# Fitting a minibinder to a HIT domain protein

The site on this HIT domain-containing protein from Planctomycetota posed a problem of mixed chemistry. Helix, strand and loop lay side by side, with nonpolar side chains among charged and polar groups. Covering such a surface means displacing water, which is favorable over nonpolar atoms but costly wherever a polar group is left without a partner.

Target sequence: MQYIDQIREDECFLCDAIGAESSQDAQNLVLWRTPYCFAICNRFPYTNGHLLIAPIEHKAELSDLTREELLGLFDAVCKMQLLLKSVMNPDGFNIGLNFGRAAGAGLLEHLHIHIVPRWEGDTNFMPVIGDAKVIPESLSALYRRLRQALEKDTGRG

Starting minibinder, 67 residues: SDDDFEIEIKEEYSPDQNAYKITIIIRYKSLDDPDEEFELELIFTFYLDDDGEPIQVILNMFVEKLN

The two are predicted to dock like this:
């Protein structure tokens, strides 16, 4: 039986993904790492390109972040939004955090920001009732497209 | 440091949505490249129930590269 501290890290998919060796990033969908935070593709996206941005450390509240972590987190959101804009040309974005309702929120939840690309009419065409499972290979293809764009951007902007 | 940030805060209540909004506008220089400058607009929307308690909080973010 795991204790509370061990359960937090063992039960946190974000900690699992960022704590794995970077050779596993493609399998774990870890798109980008900085000293303070990382970006990961959501396995259950609302729209194509749905990303999660999280601090590397398992912290549940914005008030727990250092100044560098907080600035680093928001800077990563800005840069990932620009990446998605350049690669996918969405009409806009929904960017948000989940507050409250999670059981054990201040104790068990790893803080993360959602970046959800939006296209006009996507709510009329995106939810497929009765066949909500999307092709798993679309996540792999999305990941590769975003990685390729990141690698080009490090050479030239 | 304080030279790297400009912060403006606005508040409003939206009766049509029964929601309280806090808008924070931050202008800052990127940690990776201080020649990159961004304006970040953070809009926290607190949707309320009939008792005035928050039941959902959404952060909307808007980014503009200034240079």
């Amino acid at each position: 039986m795991q204790y509370i501290d061990q359960i937090r890290e063992d039960e946190c998919f974000l900690c699992d993904a960022i704590g794995a060796e970077s050779s596993q990033d493609a399998q774990n969908l870890v798109l980008w790492r900085t000293p303070y935070c990382f970006a990961i593709c959501n396995r259950f996206p609302y729209t194509n390109g749905h990303l999660l941005i999280a601090p590397i450390e398992h912290k549940a509240e914005l008030s727990d972040l250092t100044r560098e972590e907080l600035l680093g987190l928001f800077d990563a959101v800005c840069k990932m939004q620009l990446l998605l804009k350049s690669v996918m040309n969405p009409d806009g974005f929904n960017i948000g955090l989940n507050f409250g309702r999670a059981a054990g929120a201040g104790l068990l939840e790893h803080l993360h920001i959602h970046i959800v690309p939006r296209w006009e009419g996507d709510t009329n065409f995106m939810p497929v009732i009765g066949d909500a499972k999307v092709i798993p290979e679309s996540l792999s293809a999305l990941y590769r497209r975003l990685r390729q764009a990141l690698e080009k951007d490090t050479g030239r902007g | 440091s304080d030279d790297d940030f400009e912060i403006e805060i606005k508040e409003e209540y939206s009766p049509d949505q029964n929601a309280y909004k806090i808008t924070i506008i931050i202008r800052y220089k990127s940690l990776d490249d201080p020649d990159e400058e961004f304006e970040l607009e953070l809009i926290f929307t607190f949707y309320l129930d009939d008792d005035g308690e928050p039941i959902q909080v959404i952060l909307n973010m808007f980014v503009e590269k200034l240079n």

All structures were modelled, and every effect on binding described here came from a calculation on the interface rather than from an experiment. Each step mutated the working design, the best one so far, and was compared with it. The starting design could not be placed reliably on the target.

## Step 1: Ser1Tyr

Ser1Tyr was predicted to be tolerated, with no real gain or loss. It put a large aromatic side chain in place of a small polar one at the binder's amino terminus. Neither version had a dependable pose, so no contacts could be assigned, and Ser1 stayed.

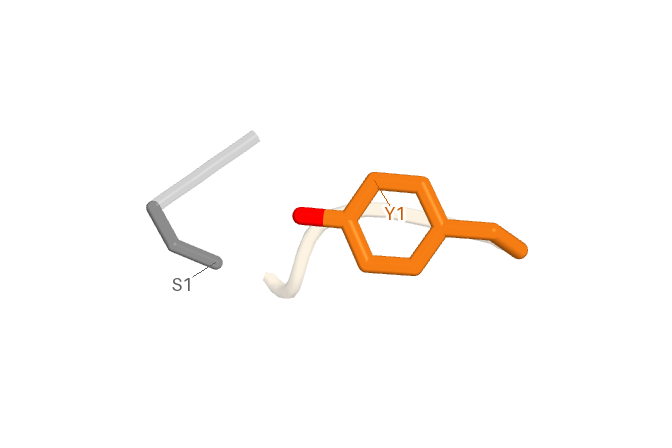
Ser1Tyr is shown with the old binder laid onto the new pose, the old side chain gray and the new one orange; target residues, blue in close-ups, are too distant to appear here. Each close-up shows one of several predicted models, with close polar atoms joined by dashes; the text counts only contacts that most of the models share.

## Step 2: Phe44Gln

In the binder's third strand, Phe44Gln was predicted to be damaging. Exchanging an aromatic ring for a polar amide may have removed useful nonpolar surface, but the placement was uncertain before and after, so contacts could not confirm this. The working design kept Phe44.

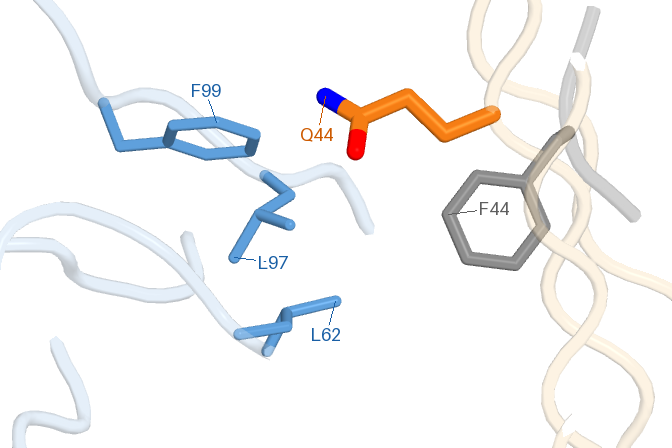
Phe44Gln is shown with target residues Leu62, Leu97 and Phe99.

## Step 3: Leu40Phe and Leu59Val

Leu40Phe and Leu59Val together were computed to be damaging. One enlarged a side chain in the binder's third strand, and the other shortened one in the fourth. Preserving nonpolar character was not enough, although without a settled pose or separate variants the cause remained open. Both leucines stayed.

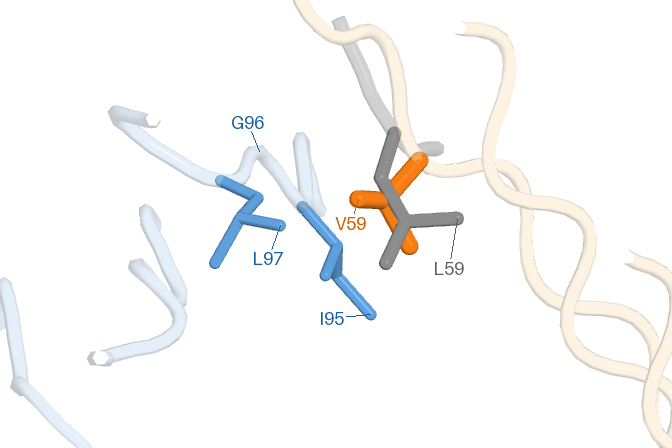
Leu59Val is shown with target residues Ile95, Gly96 and Leu97.

## Step 4: Phe38Gln

The prediction for Phe38Gln was damaging, and the mutation was dropped. As at binder position 44, an amide replaced a ring in the third strand. The binder still lacked a reliable placement, leaving no contacts to explain the loss.

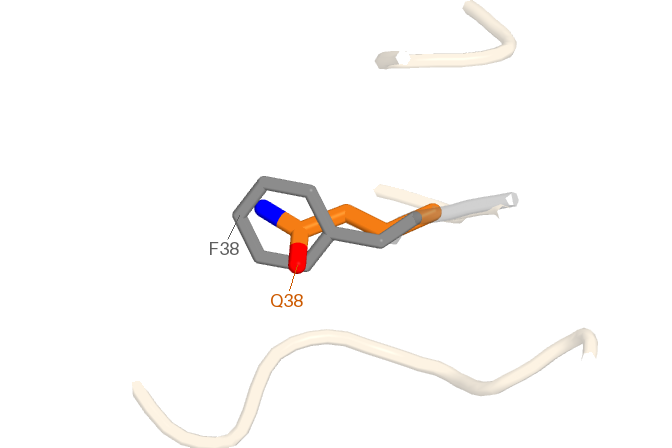
Phe38Gln is shown with the old binder laid onto the new pose and no target residue near enough to draw.

## Step 5: Met61Tyr

Met61Tyr, in the binder's fourth strand, was predicted to be damaging. Flexible methionine can adapt to spaces that a rigid tyrosine ring cannot, but with both poses uncertain this was only a possible explanation. Met61 was retained.

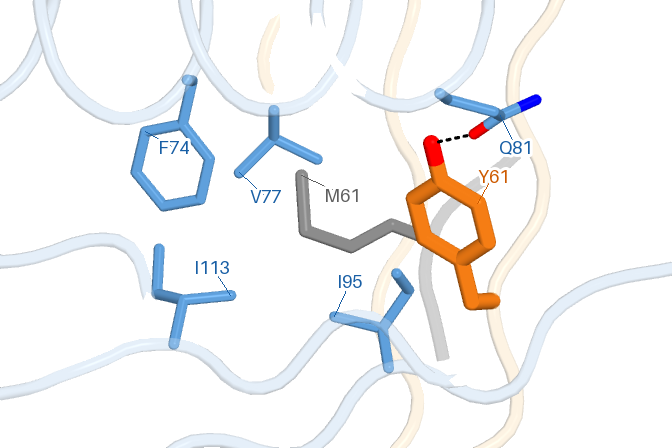
Met61Tyr is shown among target residues Phe74, Val77, Gln81, Ile95 and Ile113.

## Step 6: Phe5Glu

Phe5Glu was predicted to be advantageous and entered the working design. The binder now took a credible pose, in which its loop residue Glu5 formed a salt bridge with Arg67 on a target helix. The charge pair may have helped to orient the binder, or removing a bulky aromatic group from the loop may have mattered more. This comparison could not separate the two.

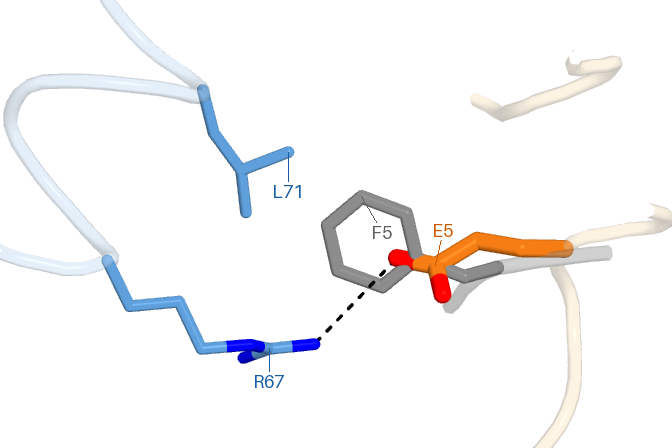
Phe5Glu is shown with target residues Arg67 and Leu71.

## Step 7: Val63Pro

The calculation rated Val63Pro strongly advantageous, and it was carried forward. In the binder's fourth strand, Val63 had rested against target Cys78. Proline kept that contact and also reached target Gln81 and Ile95, spanning helix and strand. Elsewhere, the backbone of binder Leu31 gained a hydrogen bond to target Asp75.

Proline often disrupts strands because it lacks a backbone NH. Here, near the end of the chain, its ring may have fitted the surface more closely while restraining the backbone in a suitable shape.

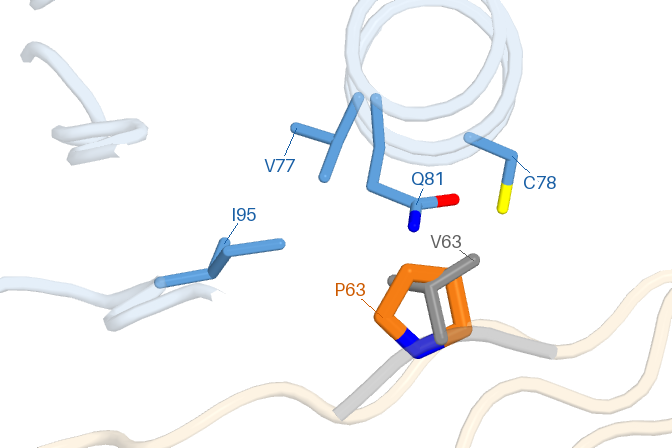
Val63Pro is shown among target residues Val77, Cys78, Gln81 and Ile95.

## Step 8: Gln56Asp

Gln56Asp was tolerated, leaving predicted binding about level. Gln56, in the binder's fourth strand, had hydrogen-bonded to target Asn98 and lain against Gly100. The shorter aspartate only grazed target Gly100 and Arg101, while binder Phe38 gained contact with target Lys79. The hydrogen bond was apparently either dispensable or compensated. The working design kept Gln56.

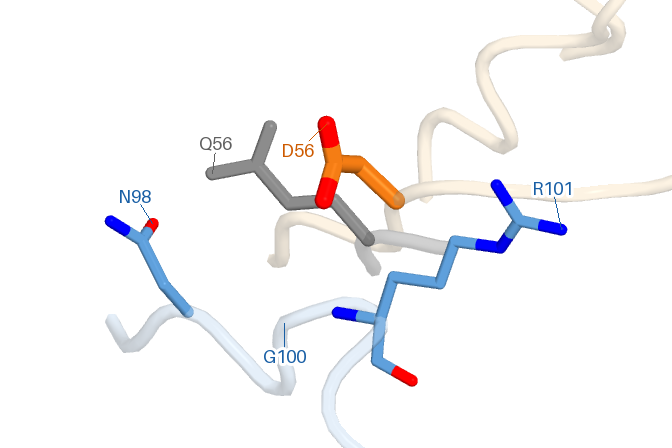
Gln56Asp is shown with target residues Asn98, Gly100 and Arg101.

## Step 9: Ile7Leu

Ile7Leu was predicted to be damaging and was set aside. Neither residue, in the binder's first strand, made a persistent contact with the target, so the interface offered no explanation. Isoleucine branches next to the backbone and generally favors strands more than leucine does, which suggested an effect on the binder's own fold.

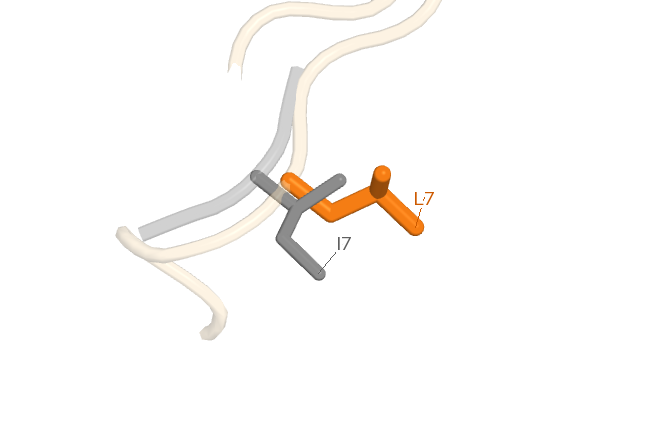
Ile7Leu is shown with no target residue close enough to draw.

## Step 10: Val57Thr

With Val57Thr, the prediction was essentially neutral. Both residues, in the binder's fourth strand, lay against target Phe99 and shared a backbone-to-backbone hydrogen bond with it. Threonine has nearly the shape of valine, which probably preserved the arrangement despite the added hydroxyl. Val57 remained.

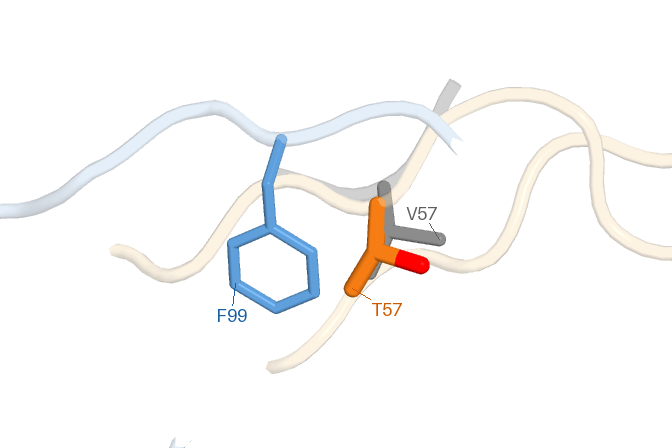
Val57Thr is shown beside target Phe99.

## Step 11: Ser30Leu and Leu42Ile

Combining Ser30Leu with Leu42Ile was predicted to be severely damaging. The binder's loop residue Ser30 had hydrogen-bonded to target Asp75 and Lys79, and its third-strand Leu42 had leaned on target Phe74. The variant could no longer be placed reliably.

A leucine side chain cannot replace serine's hydrogen bonds, and isoleucine's different branching might have fitted the target ring poorly. Either mutation could have been responsible, and neither was kept.

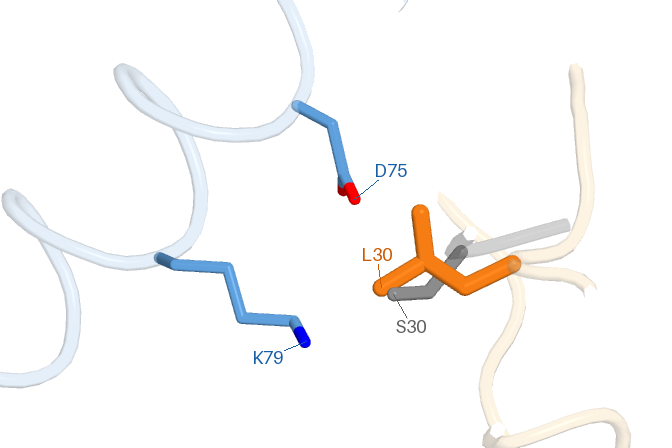
Ser30Leu is shown with target Asp75 and Lys79, the variant laid onto the earlier design's pose.

## Step 12: Gln56Phe and Lys65Arg

Gln56Phe and Lys65Arg, both in the binder's fourth strand, were computed to be very damaging as a pair. Phe56 contacted target Asn98, Ala102 and Ala103 but lacked glutamine's hydrogen bond to Asn98. Binder Arg65 met target Leu82, as lysine had.

Because aspartate had given up the same hydrogen bond without penalty, that loss alone seemed an insufficient reason. The bulk of the ring or of arginine's head group might have interfered. Both mutations were discarded.

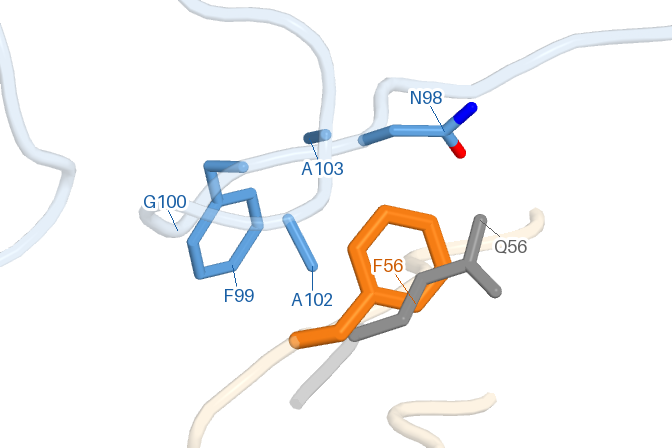
Gln56Phe is shown with target residues Asn98, Phe99, Gly100, Ala102 and Ala103.

## Step 13: Glu36Gln and Asn60Ile

The pair Glu36Gln and Asn60Ile was predicted to be tolerated, without improvement, and was not adopted. In a binder loop, the salt bridge from Glu36 to target Lys79 gave way to faint contact with Lys79 and Leu82. Binder position 60, in the fourth strand, only skimmed target Ile95 and Gly96 in either form. The salt bridge may have contributed little, as is common when water competes for both charges.

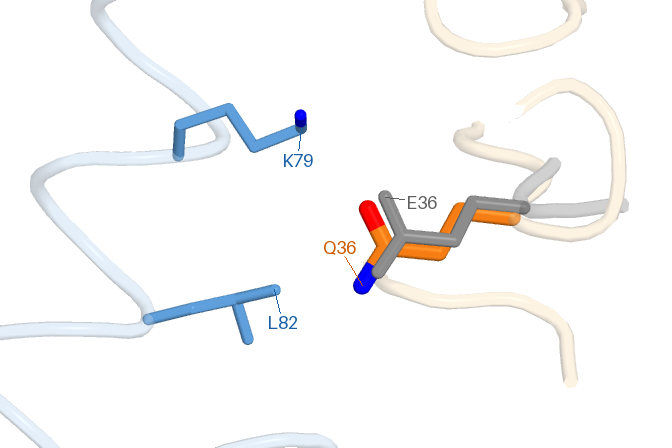
Glu36Gln is shown with target residues Lys79 and Leu82.

## Step 14: Phe38Met and Ile55Gln

Phe38Met with Ile55Gln was predicted to be strongly damaging, and both were rejected. Binder Phe38 had covered target Cys78 and Leu82, whereas methionine reached only Cys78. Binder Tyr28 also lost its contact with that cysteine. Position 55, in the binder's fourth strand, stayed at the fringe of target Gly100 and Arg101. The contacts pointed toward the missing ring, but this paired change could not establish it as the cause.

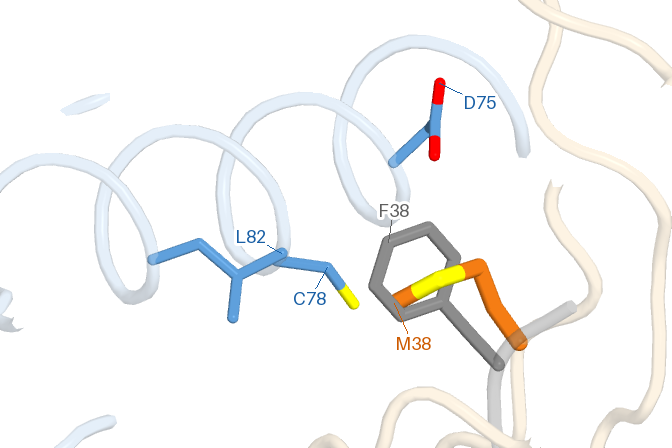
Phe38Met is shown with target residues Asp75, Cys78 and Leu82.

## Step 15: Tyr28Arg

In the binder's second strand, Tyr28Arg came out as damaging in the prediction. Tyrosine had lain along target Leu71, Asp75 and Cys78 while hydrogen-bonding to Asp75. Arginine kept the Leu71 contact and formed a salt bridge with Asp75, but no longer met Cys78. A complementary charge apparently could not replace a ring that supplied both packing and a polar partner. Tyr28 stayed.

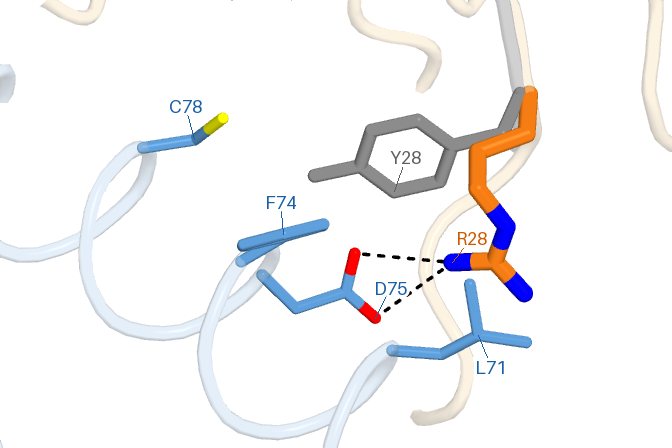
Tyr28Arg is shown among target residues Leu71, Phe74, Asp75 and Cys78.

## Step 16: Leu31Ile and Asp32Glu

The neighboring loop mutations Leu31Ile and Asp32Glu were predicted to be advantageous, and both joined the working design. Binder Ile31 preserved leucine's contacts with target Leu71 and Asp75, including the backbone hydrogen bond to Asp75. Binder Asp32 had paired with target Lys79 but sat close to the like charge of Asp75. Glu32 instead lay against target Trp32 and Thr34, and its backbone hydrogen-bonded to Asp75.

Target Lys79 also gained contact with binder Phe38 and lost its hydrogen bond to binder Ser30. The longer acid plausibly eased repulsion and let the loop settle around target Asp75, although the benefit could be credited only to the pair.

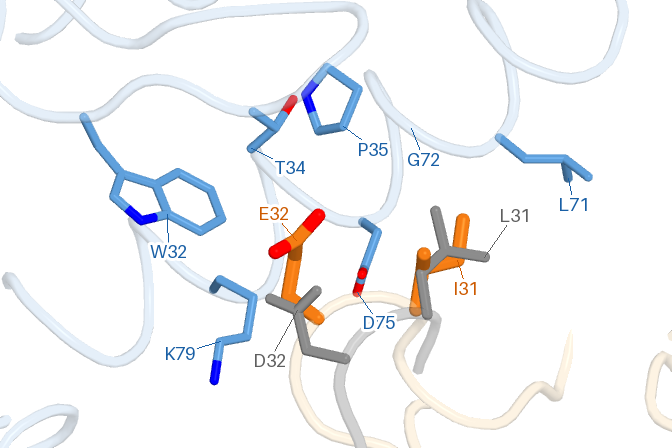
Asp32Glu and Leu31Ile are shown with target residues Trp32, Thr34, Pro35, Leu71, Gly72, Asp75 and Lys79.

## Step 17: Phe38Met

Made alone, Phe38Met was predicted to be severely damaging. The binder's ring had spanned target Cys78, Lys79 and Leu82, but methionine merely brushed Cys78. Packing was also lost between binder Tyr28 and target Cys78, binder Ile31 and target Asp75, and binder Glu32 and target Thr34.

This mutation was therefore sufficient for a large loss without Ile55Gln. Since glutamine had also fared poorly here, the broad, rigid ring seemed important, perhaps bracing its neighbors as well as covering the helix. Phe38 was retained.

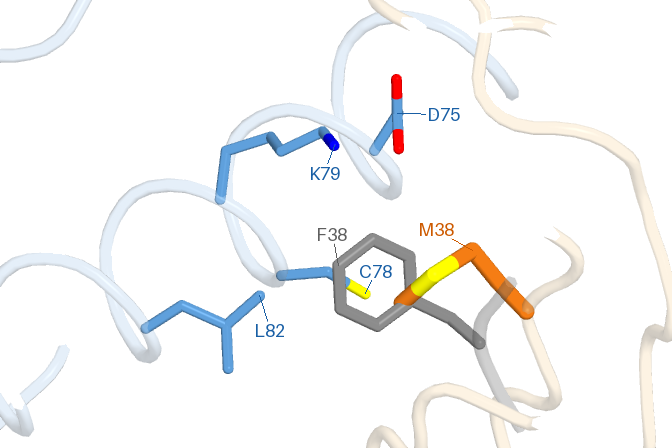
Phe38Met is shown with target residues Asp75, Cys78, Lys79 and Leu82.

## Step 18: Glu5Val

Glu5Val was predicted to be tolerated, with little net change. The salt bridge to target Arg67 disappeared, and valine found no lasting target contact. Binder Ile31 also lost its packing against target Asp75, and binder Gln56 its hydrogen bond to target Asn98.

The charge pair thus appeared unnecessary in this background. The gain from Phe5Glu may have come from removing phenylalanine, or later mutations may have made the bridge redundant. Glu5 stayed.

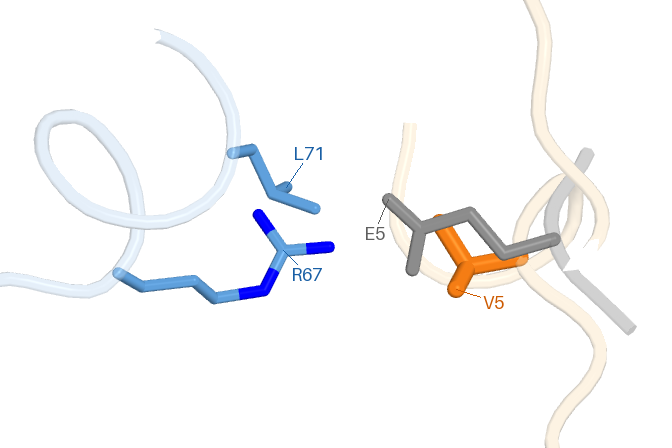
Glu5Val is shown with target residues Arg67 and Leu71.

## Step 19: Ile31Leu and Met61Ile

Ile31Leu and Met61Ile were computed to be damaging together and were not kept. Binder Leu31 held the backbone hydrogen bond to target Asp75 but no longer nestled against Leu71 or Asp75. Binder Ile61 preserved the backbone pairing with target Ile95 and the contacts with Phe74, Ile95 and Ile113, while trading Val77 for Gly96. Binder Leu59 gained contact with target Leu97.

Methionine's long, flexible chain may have suited this recess best, consistent with the result for tyrosine, but the looser loop could equally have caused the loss.

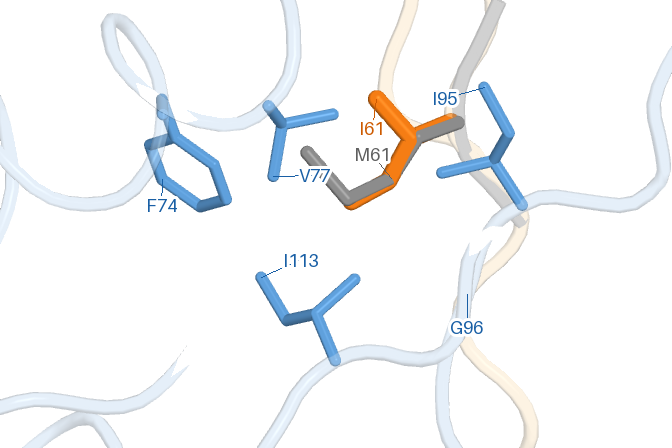
Met61Ile is shown among target residues Phe74, Val77, Ile95, Gly96 and Ile113.

## The final design

The best design came from step 16 and carried Phe5Glu, Leu31Ile, Asp32Glu and Val63Pro. Its predicted binding was far better than that of the start, and its interface was modelled with confidence.

Final sequence: SDDDEEIEIKEEYSPDQNAYKITIIIRYKSIEDPDEEFELELIFTFYLDDDGEPIQVILNMFPEKLN

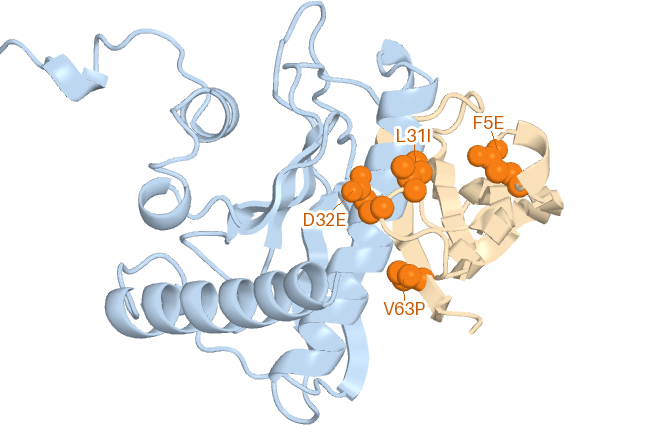
The whole final complex is shown with the target pale blue, the binder pale orange and the side chains that differ from the start as orange spheres.

## What this target wants from a binder

The predictions favored a binder that paired with the target's strand edge and covered the adjacent helix. Binder Val57, Leu59 and Met61 made backbone hydrogen bonds with target Phe99, Leu97 and Ile95, respectively. Nonpolar side chains lay alongside, with binder Ile26, Leu40 and Leu42 around target Phe74, and binder Phe44 against target Leu62 and Phe99.

The clearest preferences in the binder were for proline at 63, between target helix and strand, and phenylalanine at 38, across target Cys78, Lys79 and Leu82. Tyrosine at 28 and flexible methionine at 61 were also favored. Around target Asp75, the preferred binder loop combined a small hydrogen-bonding Ser30, a branched Ile31 and a longer acid, Glu32, although that evidence came from paired mutations.

The predictions argued against replacing the binder's rings at 28, 38 and 44 with the flexible side chains tried, against combining Phe56 with Arg65, and against assuming that a conservative change away from the interface, such as Ile7Leu, was harmless. Salt bridges from binder positions 5 and 36 and the hydrogen bond from 56 appeared more negotiable. Overall, the predictions favored close packing and backbone hydrogen bonds over additional charge pairs.